Researcher: The target is a bacterial alpha-L-rhamnosidase N-terminal domain-containing protein, possibly just one domain of it: MGDGPDARPTHRIELTLHRPRYALYWGIRPTLVIGERGQPAQWGVGTWQVAAEENVTVGAYLFNRVWRFGQADVALEPQHAPALAYRAPALPFLRGRIRASAPG

The starting nanobody is: QVQLQESGGGLVQPGGSLRLSCAASGSIRLINRMGWYRQAPGKQREQVATINFAGRTKYADSVKGRFTISRDNAKNTVYLQMNSLKPEDTAVYYCNAIVYTANYENVESWGQGTQVTVSS

Backbone model:
């Protein structure tokens, strides 16, 4: 049920969450953090709405029930809508990586 | 529910130092961002310093070089080291956190505030 005449400018970004082929951990789904808000995510390609007219951070991390690892974030400037790729580490004590790539 | 417990405020002379602490407890899956805001009498609340889940920090221009935010690993606690304090730093300092809860909800939580007074 849509009701909002109020719309803050947003644009969509594509984010691919890559699990390493030979990970030394099992059964962990990534958590996505966009604009300081967490949400569950799935490995693979997704699209997300982010604020278009302000700086926003996009990041992810993993949790193995004991500690957090694979943290990475990137800052997006206003009106920048890149395709992003997050790559989780193979080892559960390393950081992840997140890079912009060409849309498409 | 998420609770924030602050400590470390007080009265200090100009040029002095204080260290604030804030510990988060409750229904926490992850703290997405945590930090400090302040409000002086008759002024609007302003951000002082924040640190996010990946370690990225942000500081107000008026405190850069004098204040340092840090986080204790796995304790859900942040610290604000305040050096070279000035009378204009006098304010109530509030801990603030944006928390991803165990129920998969994003909530913003605030501490009760701790007074920092810098005066002769």
């Amino acid at each position: 049920m849509g009701d909002g005449p109020d719309a803050r400018p947003t644009h969509r970004i594509e984010l691919t969450l890559h699990r390493p082929r030979y990970a030394l951990y099992w059964g962990i789904r990534p958590t996505l953090v966009i604009g300081e808000r967490g949400q569950p995510a799935q490995w693979g390609v997704g699209t997300w709405q982010v604020a278009a007219e302000e700086n926003v951070t996009v990041g992810a991390y993993l949790f193995n029930r004991v500690w957090r690892f694979g943290q990475a974030d990137v800052a997006l400037e206003p009106q920048h809508a890149p395709a992003l790729a997050y790559r989780a580490p193979a080892l559960p004590f390393l950081r992840g990586r997140i890079r912009a790539s060409a849309p498409g | 529910q998420v609770q924030l417990q602050e400590s470390g405020g007080g009265l200090v002379q100009p040029g002095g130092s204080l260290r604030l602490s804030c510990a988060a407890s409750g229904s926490i899956r992850l703290i997405n961002r945590m930090g400090w805001y302040r409000q002086a009498p008759g002024k609007q609340r302003e951000q002082v310093a924040t640190i996010n889940f990946a370690g990225r920090t942000k500081y107000a221009d008026s405190v850069k070089g004098r204040f340092t935010i840090s986080r204790d690993n796995a304790k859900n606690t942040v610290y604000l080291q305040m050096n070279s304090l000035k009378p204009e730093d006098t304010a109530v300092y509030y801990c603030n956190a944006i928390v991803y809860t165990a129920n998969y909800e994003n909530v913003e939580s605030w501490g009760q505030g701790t007074q920092v007074t810098v005066s002769s």

Where does it sit?

Modeller: Across several target strands and adjoining loops, with all three CDRs involved. Structures and outcomes here are computed, not measured, with each change judged from its predicted interface. Numbering runs sequentially along each chain, without an antibody scheme. Each mutant is compared with the reference, the best design so far.

Researcher: What about N106M? The binder's N106, in CDR3, touches target R37 and G38 and hydrogen-bonds to the G38 backbone.

Modeller: Predicted binding is greatly reduced, and the mutant cannot be placed reliably. Methionine lacks the amide that probably suits this exposed backbone.

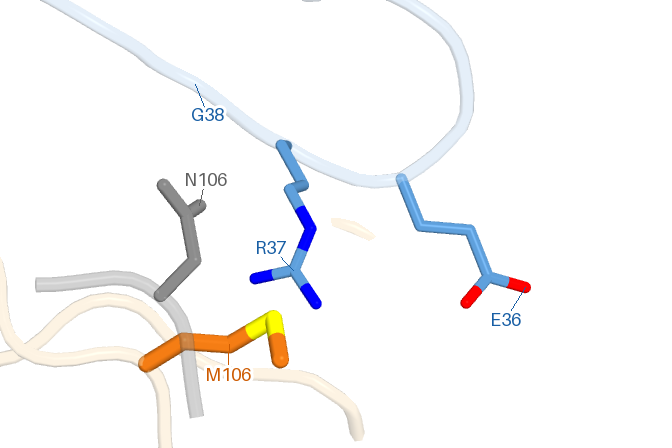
N106M near target E36, R37 and G38, with the old side chain gray, the new one orange and target residues blue. These views use one predicted model apiece and draw its polar contacts as dashes; the text counts only contacts that most of the models share.

Researcher: And Y100W, also in CDR3? The tyrosine lies against target T31, G38 and Q39.

Modeller: It is a poorer predicted binder. Tryptophan keeps those neighbours and adds target P40, so the contacts alone don't explain the loss.

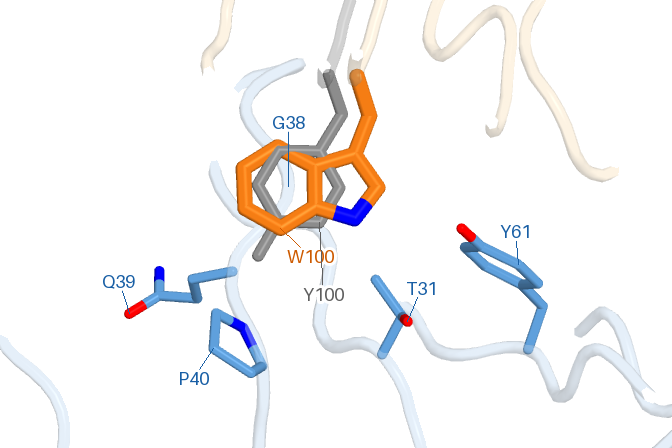
Y100W with target T31, G38, Q39, P40 and Y61.

Researcher: In CDR2, F53 rests on target V33, G59, A60, Y61, Q71 and D73. What does F53A do?

Modeller: The modelled interface deteriorates sharply, leaving no trustworthy pose. Small target residues such as glycine and alanine leave room for a ring, which a methyl group presumably cannot fill.

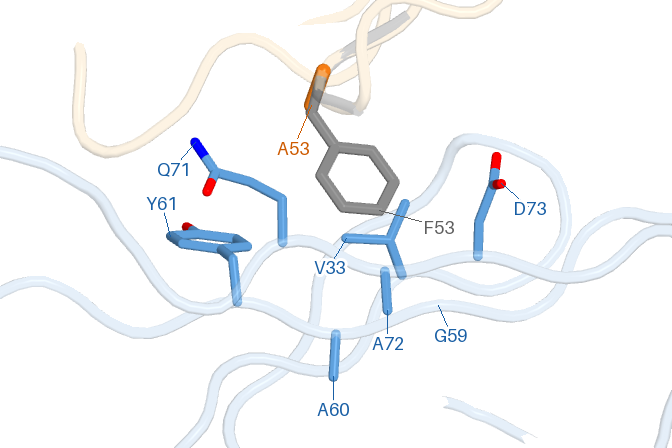
F53A overlaid on the earlier pose, near target V33, G59, Y61 and D73.

Researcher: Take R29E+I98R+A102F. In CDR1, the R29 backbone hydrogen-bonds to target R68. In CDR3, I98 touches target E36, and A102 has no steady partner.

Modeller: Predicted binding is improved, and this becomes the reference. E29 keeps the backbone bond, hydrogen-bonds to target Y61 and lies against Y61 and F63. R98 forms a salt bridge with target E36, and F102 reaches target F63. Better charge matching and extra nonpolar contact could both help, but no single replacement can be credited.

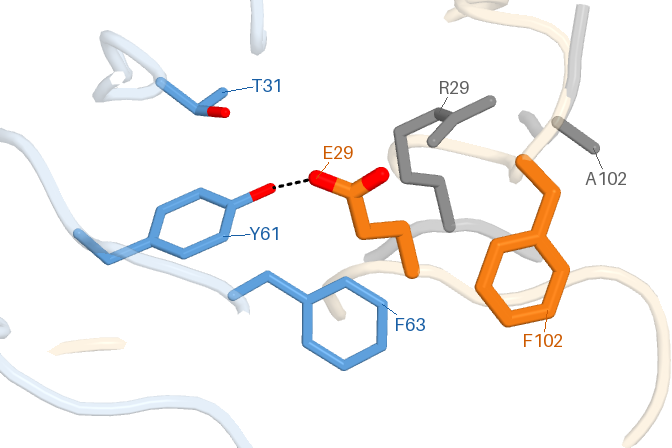
R29E and A102F with target T31, Y61 and F63.

Researcher: How does N52K fare? This CDR2 asparagine hydrogen-bonds to target D73.

Modeller: It is predicted to be very harmful, with no dependable placement. Lysine could in principle pair with aspartate, but may be too long for this spot.

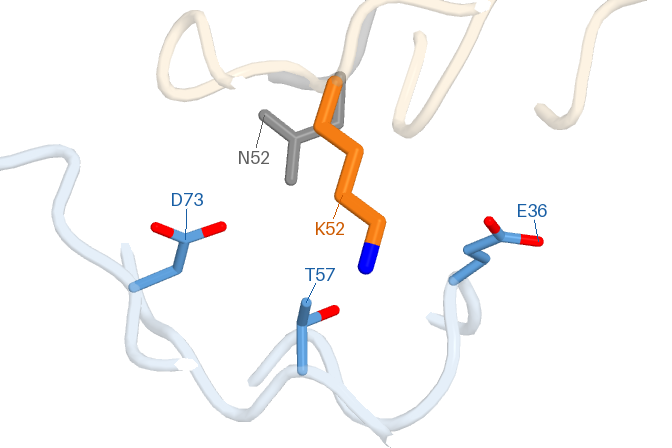
N52K overlaid on the earlier pose, with target E36, T57 and D73.

Researcher: What of F53W, replacing the phenylalanine over target V33, G59 and their neighbours?

Modeller: The modelled interface improves, so it is carried forward. Tryptophan contacts target V33, T57, G59 and D73, and its broader ring may cover the strands better. The surroundings shift too: binder N52 trades its hydrogen bond from target D73 to T57, and binder E29 gains one to target T31.

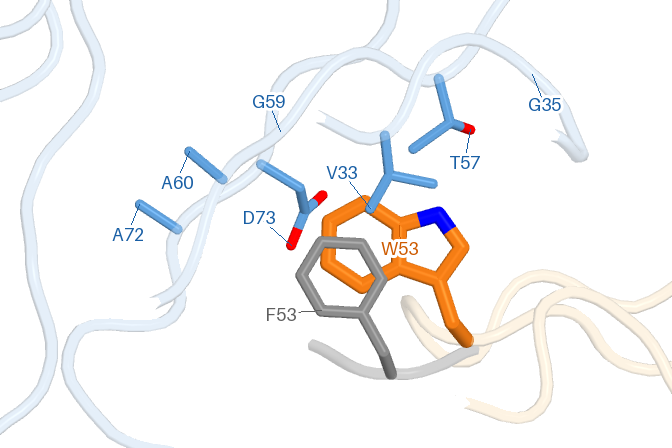
F53W with target V33, T57, G59 and D73.

Researcher: Then L30M, in CDR1, where leucine touches target V33, Y61 and R68?

Modeller: Predicted binding is essentially unchanged, and the reference keeps leucine. Methionine holds Y61 and R68 but misses V33, while binder W53 picks up target V58. Either greasy side chain seems adequate.

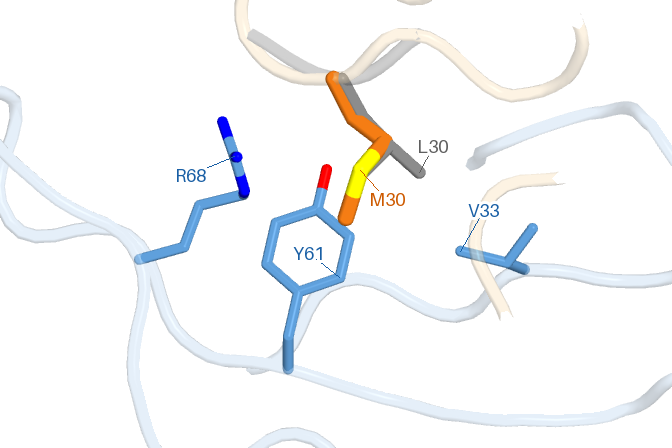
L30M with target V33, Y61 and R68.

Researcher: Y100T replaces the tyrosine on target T31, G38 and Q39. What follows?

Modeller: A much poorer predicted binder. Threonine touches only G38, hydrogen-bonding to its backbone. Binder Y104 takes over T31 and Q39, and binder E29 loses its bond to T31. Since tryptophan also falls short, tyrosine's particular size and shape probably matter.

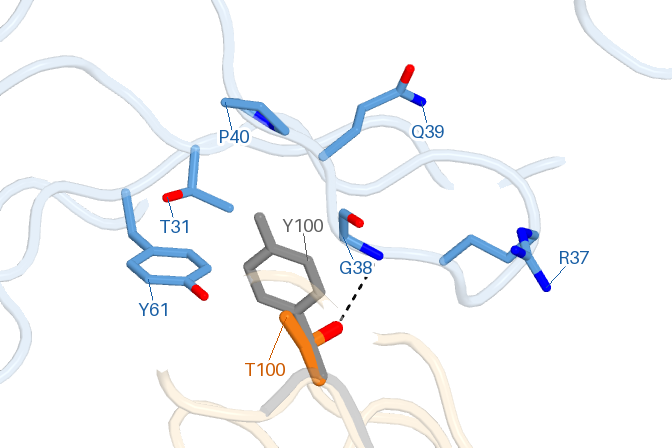
Y100T with target T31, G38, Q39 and P40.

Researcher: And N52Q, with the asparagine now hydrogen-bonded to target T57?

Modeller: Predicted binding is strongly reduced. Glutamine touches target E36 instead, and CDR1 rearranges, costing binder E29 its bonds to target T31 and Y61. The amide is the same, only one carbon further out, so length looks important, as it did with lysine.

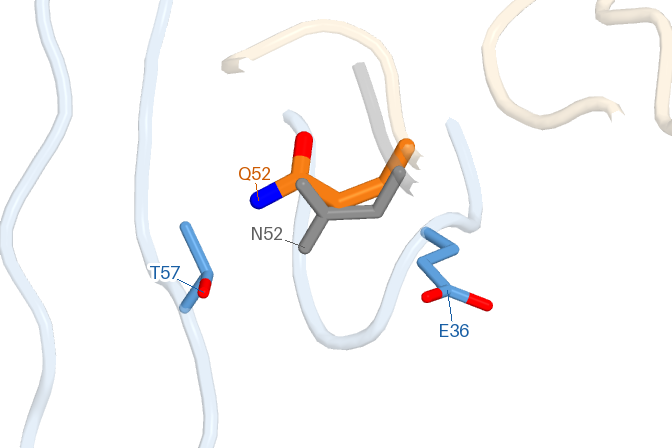
N52Q with target E36 and T57.

Researcher: In CDR1, N32 touches target E36 and hydrogen-bonds to its backbone. What about N32L?

Modeller: That is predicted to be helpful, and it joins the reference. Leucine lies against target E36 and R37, probably using the nonpolar stems of those charged side chains. Binder R98 gives up its salt bridge to E36 and bonds to that backbone instead, which may make up for the missing asparagine.

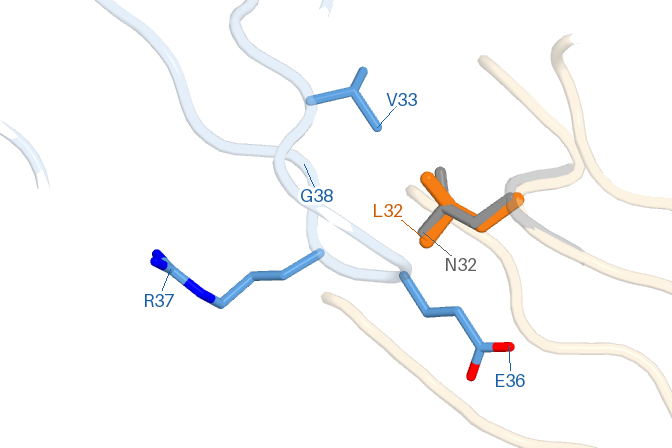
N32L with target V33, E36, R37 and G38.

Researcher: Consider E29W+W53G+N106Q. E29 bonds to target T31, Y61 and R68 and touches F63. W53 spans target V33, T57 to G59, Q71 and D73. N106 touches target R37 and bonds to the G38 backbone.

Modeller: The modelled interface deteriorates badly, and no pose is convincing. Losing the ring at binder position 53 could be enough, judging by F53A, but the other replacements may contribute.

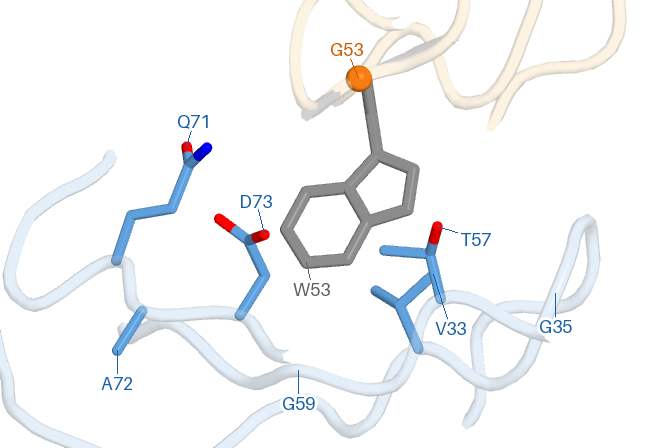
W53G overlaid on the earlier pose, near target V33, T57, G59 and D73.

Researcher: What about W53I+Y100N+F102N? These rings cover, respectively, the target strands around G59, the T31, G38 and Q39 patch, and F63.

Modeller: Predicted binding is heavily reduced, with no reliable arrangement. Removing three aromatics probably strips away too much packing surface, though their shares can't be separated.

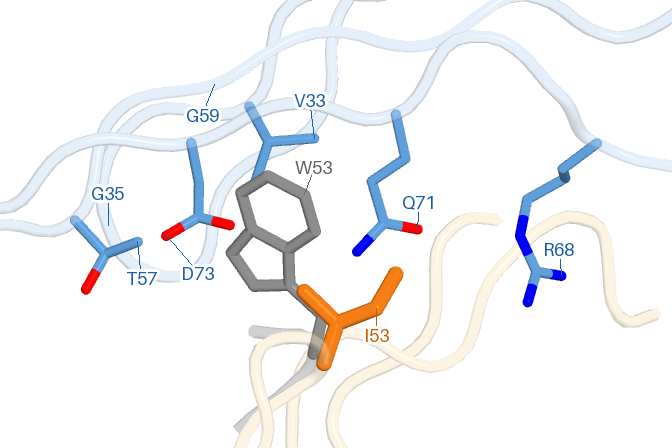
W53I overlaid on the earlier pose, near target V33, T57, G59 and D73.

Researcher: And R33W+F102L+N106Y? Binder R33, in CDR1, forms a salt bridge with target E36. F102 touches target F63, and N106 meets target R37 and G38.

Modeller: This is a far poorer predicted binder. W33 hydrogen-bonds to E36 without the charge pairing. L102 keeps F63 and adds a backbone bond to target R65, and Y106 still bonds to the G38 backbone. However, binder L32, R98 and Y100 each lose a packing contact. The lost charge or crowding by the new rings may be responsible.

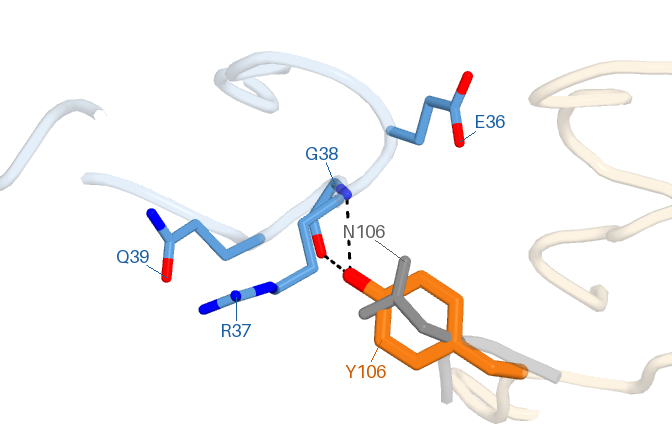
N106Y with target E36, R37, G38 and Q39.

Researcher: How about L30T+L32T+R56T? L30 touches target Y61 and R68, and L32 touches target E36 and R37. In CDR2, R56 bonds to target T57 and forms a salt bridge with D73.

Modeller: The combination is predicted to be harmful. T30 hydrogen-bonds to Y61 and R68, and T32 to the E36 backbone, but T56 only grazes T57. Binder E29 also loses target Y61 and F63. The new hydrogen bonds apparently don't repay the lost salt bridge and packing.

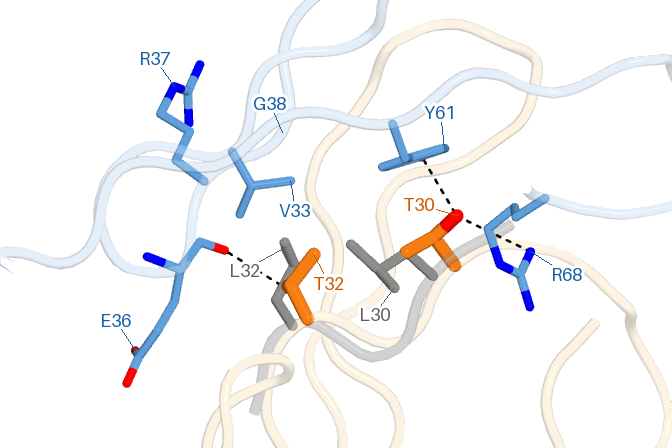
L32T and L30T with target V33, E36, R37, Y61 and R68.

Researcher: What does F102L do alone, replacing the ring against target F63?

Modeller: It is predicted to be harmless, without a clear gain, so phenylalanine stays. Leucine also touches F63, suggesting that an aromatic isn't required. That points to R33W, N106Y or both as the likelier trouble in the earlier mutant containing F102L.

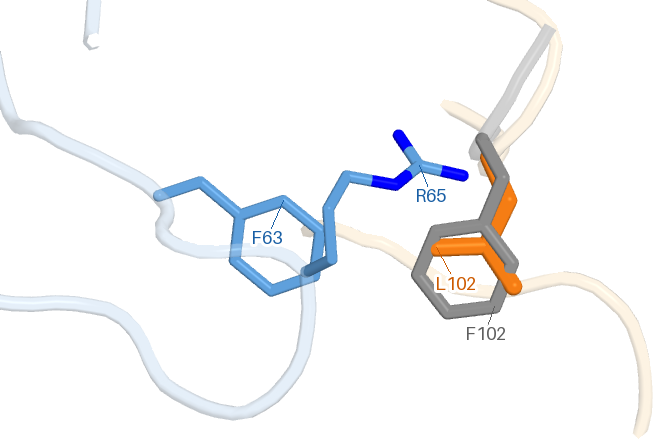
F102L with target F63 and R65.

Researcher: And R33Y+N52S+A54K? Binder R33 pairs with target E36, N52 bonds to target T57, and A54, in CDR2, touches target D73.

Modeller: The modelled interface deteriorates severely, and the nanobody has no credible placement. The mutant removes the arginine's charge, shortens a sensitive residue and puts a long side chain where alanine sits. Any of these could be the cause.

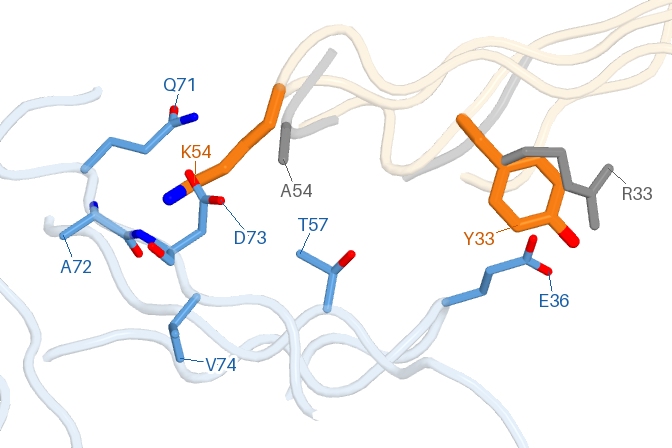
R33Y and A54K overlaid on the earlier pose, near target E36, T57 and D73.

Researcher: Which design is best overall?

Modeller: The one carrying R29E+N32L+F53W+I98R+A102F. It is a far better predicted binder than the start, with a confidently modelled interface: QVQLQESGGGLVQPGGSLRLSCAASGSIELILRMGWYRQAPGKQREQVATINWAGRTKYADSVKGRFTISRDNAKNTVYLQMNSLKPEDTAVYYCNARVYTFNYENVESWGQGTQVTVSS

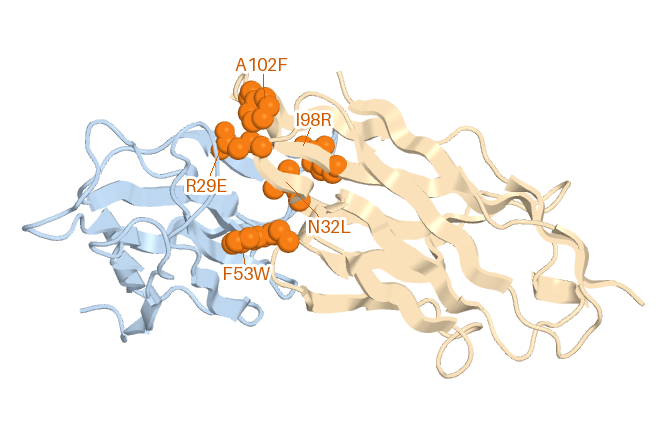
The whole final complex, with the target pale blue, the binder pale orange and side chains that differ from the start as orange spheres.

Researcher: So what does this target want from a binder?

Modeller: The predictions favor a large aromatic at binder position 53, preferably tryptophan, over target V33 and T57 to G59. They favor tyrosine at 100 against target T31, G38 and Q39, and asparagines at 52 and 106, bonding to target T57 and the G38 backbone.

Nonpolar side chains suit the surrounding binder positions: leucine at 32 along target E36 and R37, leucine or methionine at 30 against target Y61 and R68, and phenylalanine or leucine at 102 against target F63. The best design also has binder R33 and R98 at target E36, binder R56 at target D73, and binder E29 at target T31 and Y61, although none of these is tested alone.

The predictions argue against shrinking binder residue 53 or 100, enlarging 100, lengthening 52 or putting methionine at 106. Mutants that remove binder R33 or R56 also fare worse, always alongside other replacements. An extra contact or hydrogen bond is not, by itself, a sign of better predicted binding.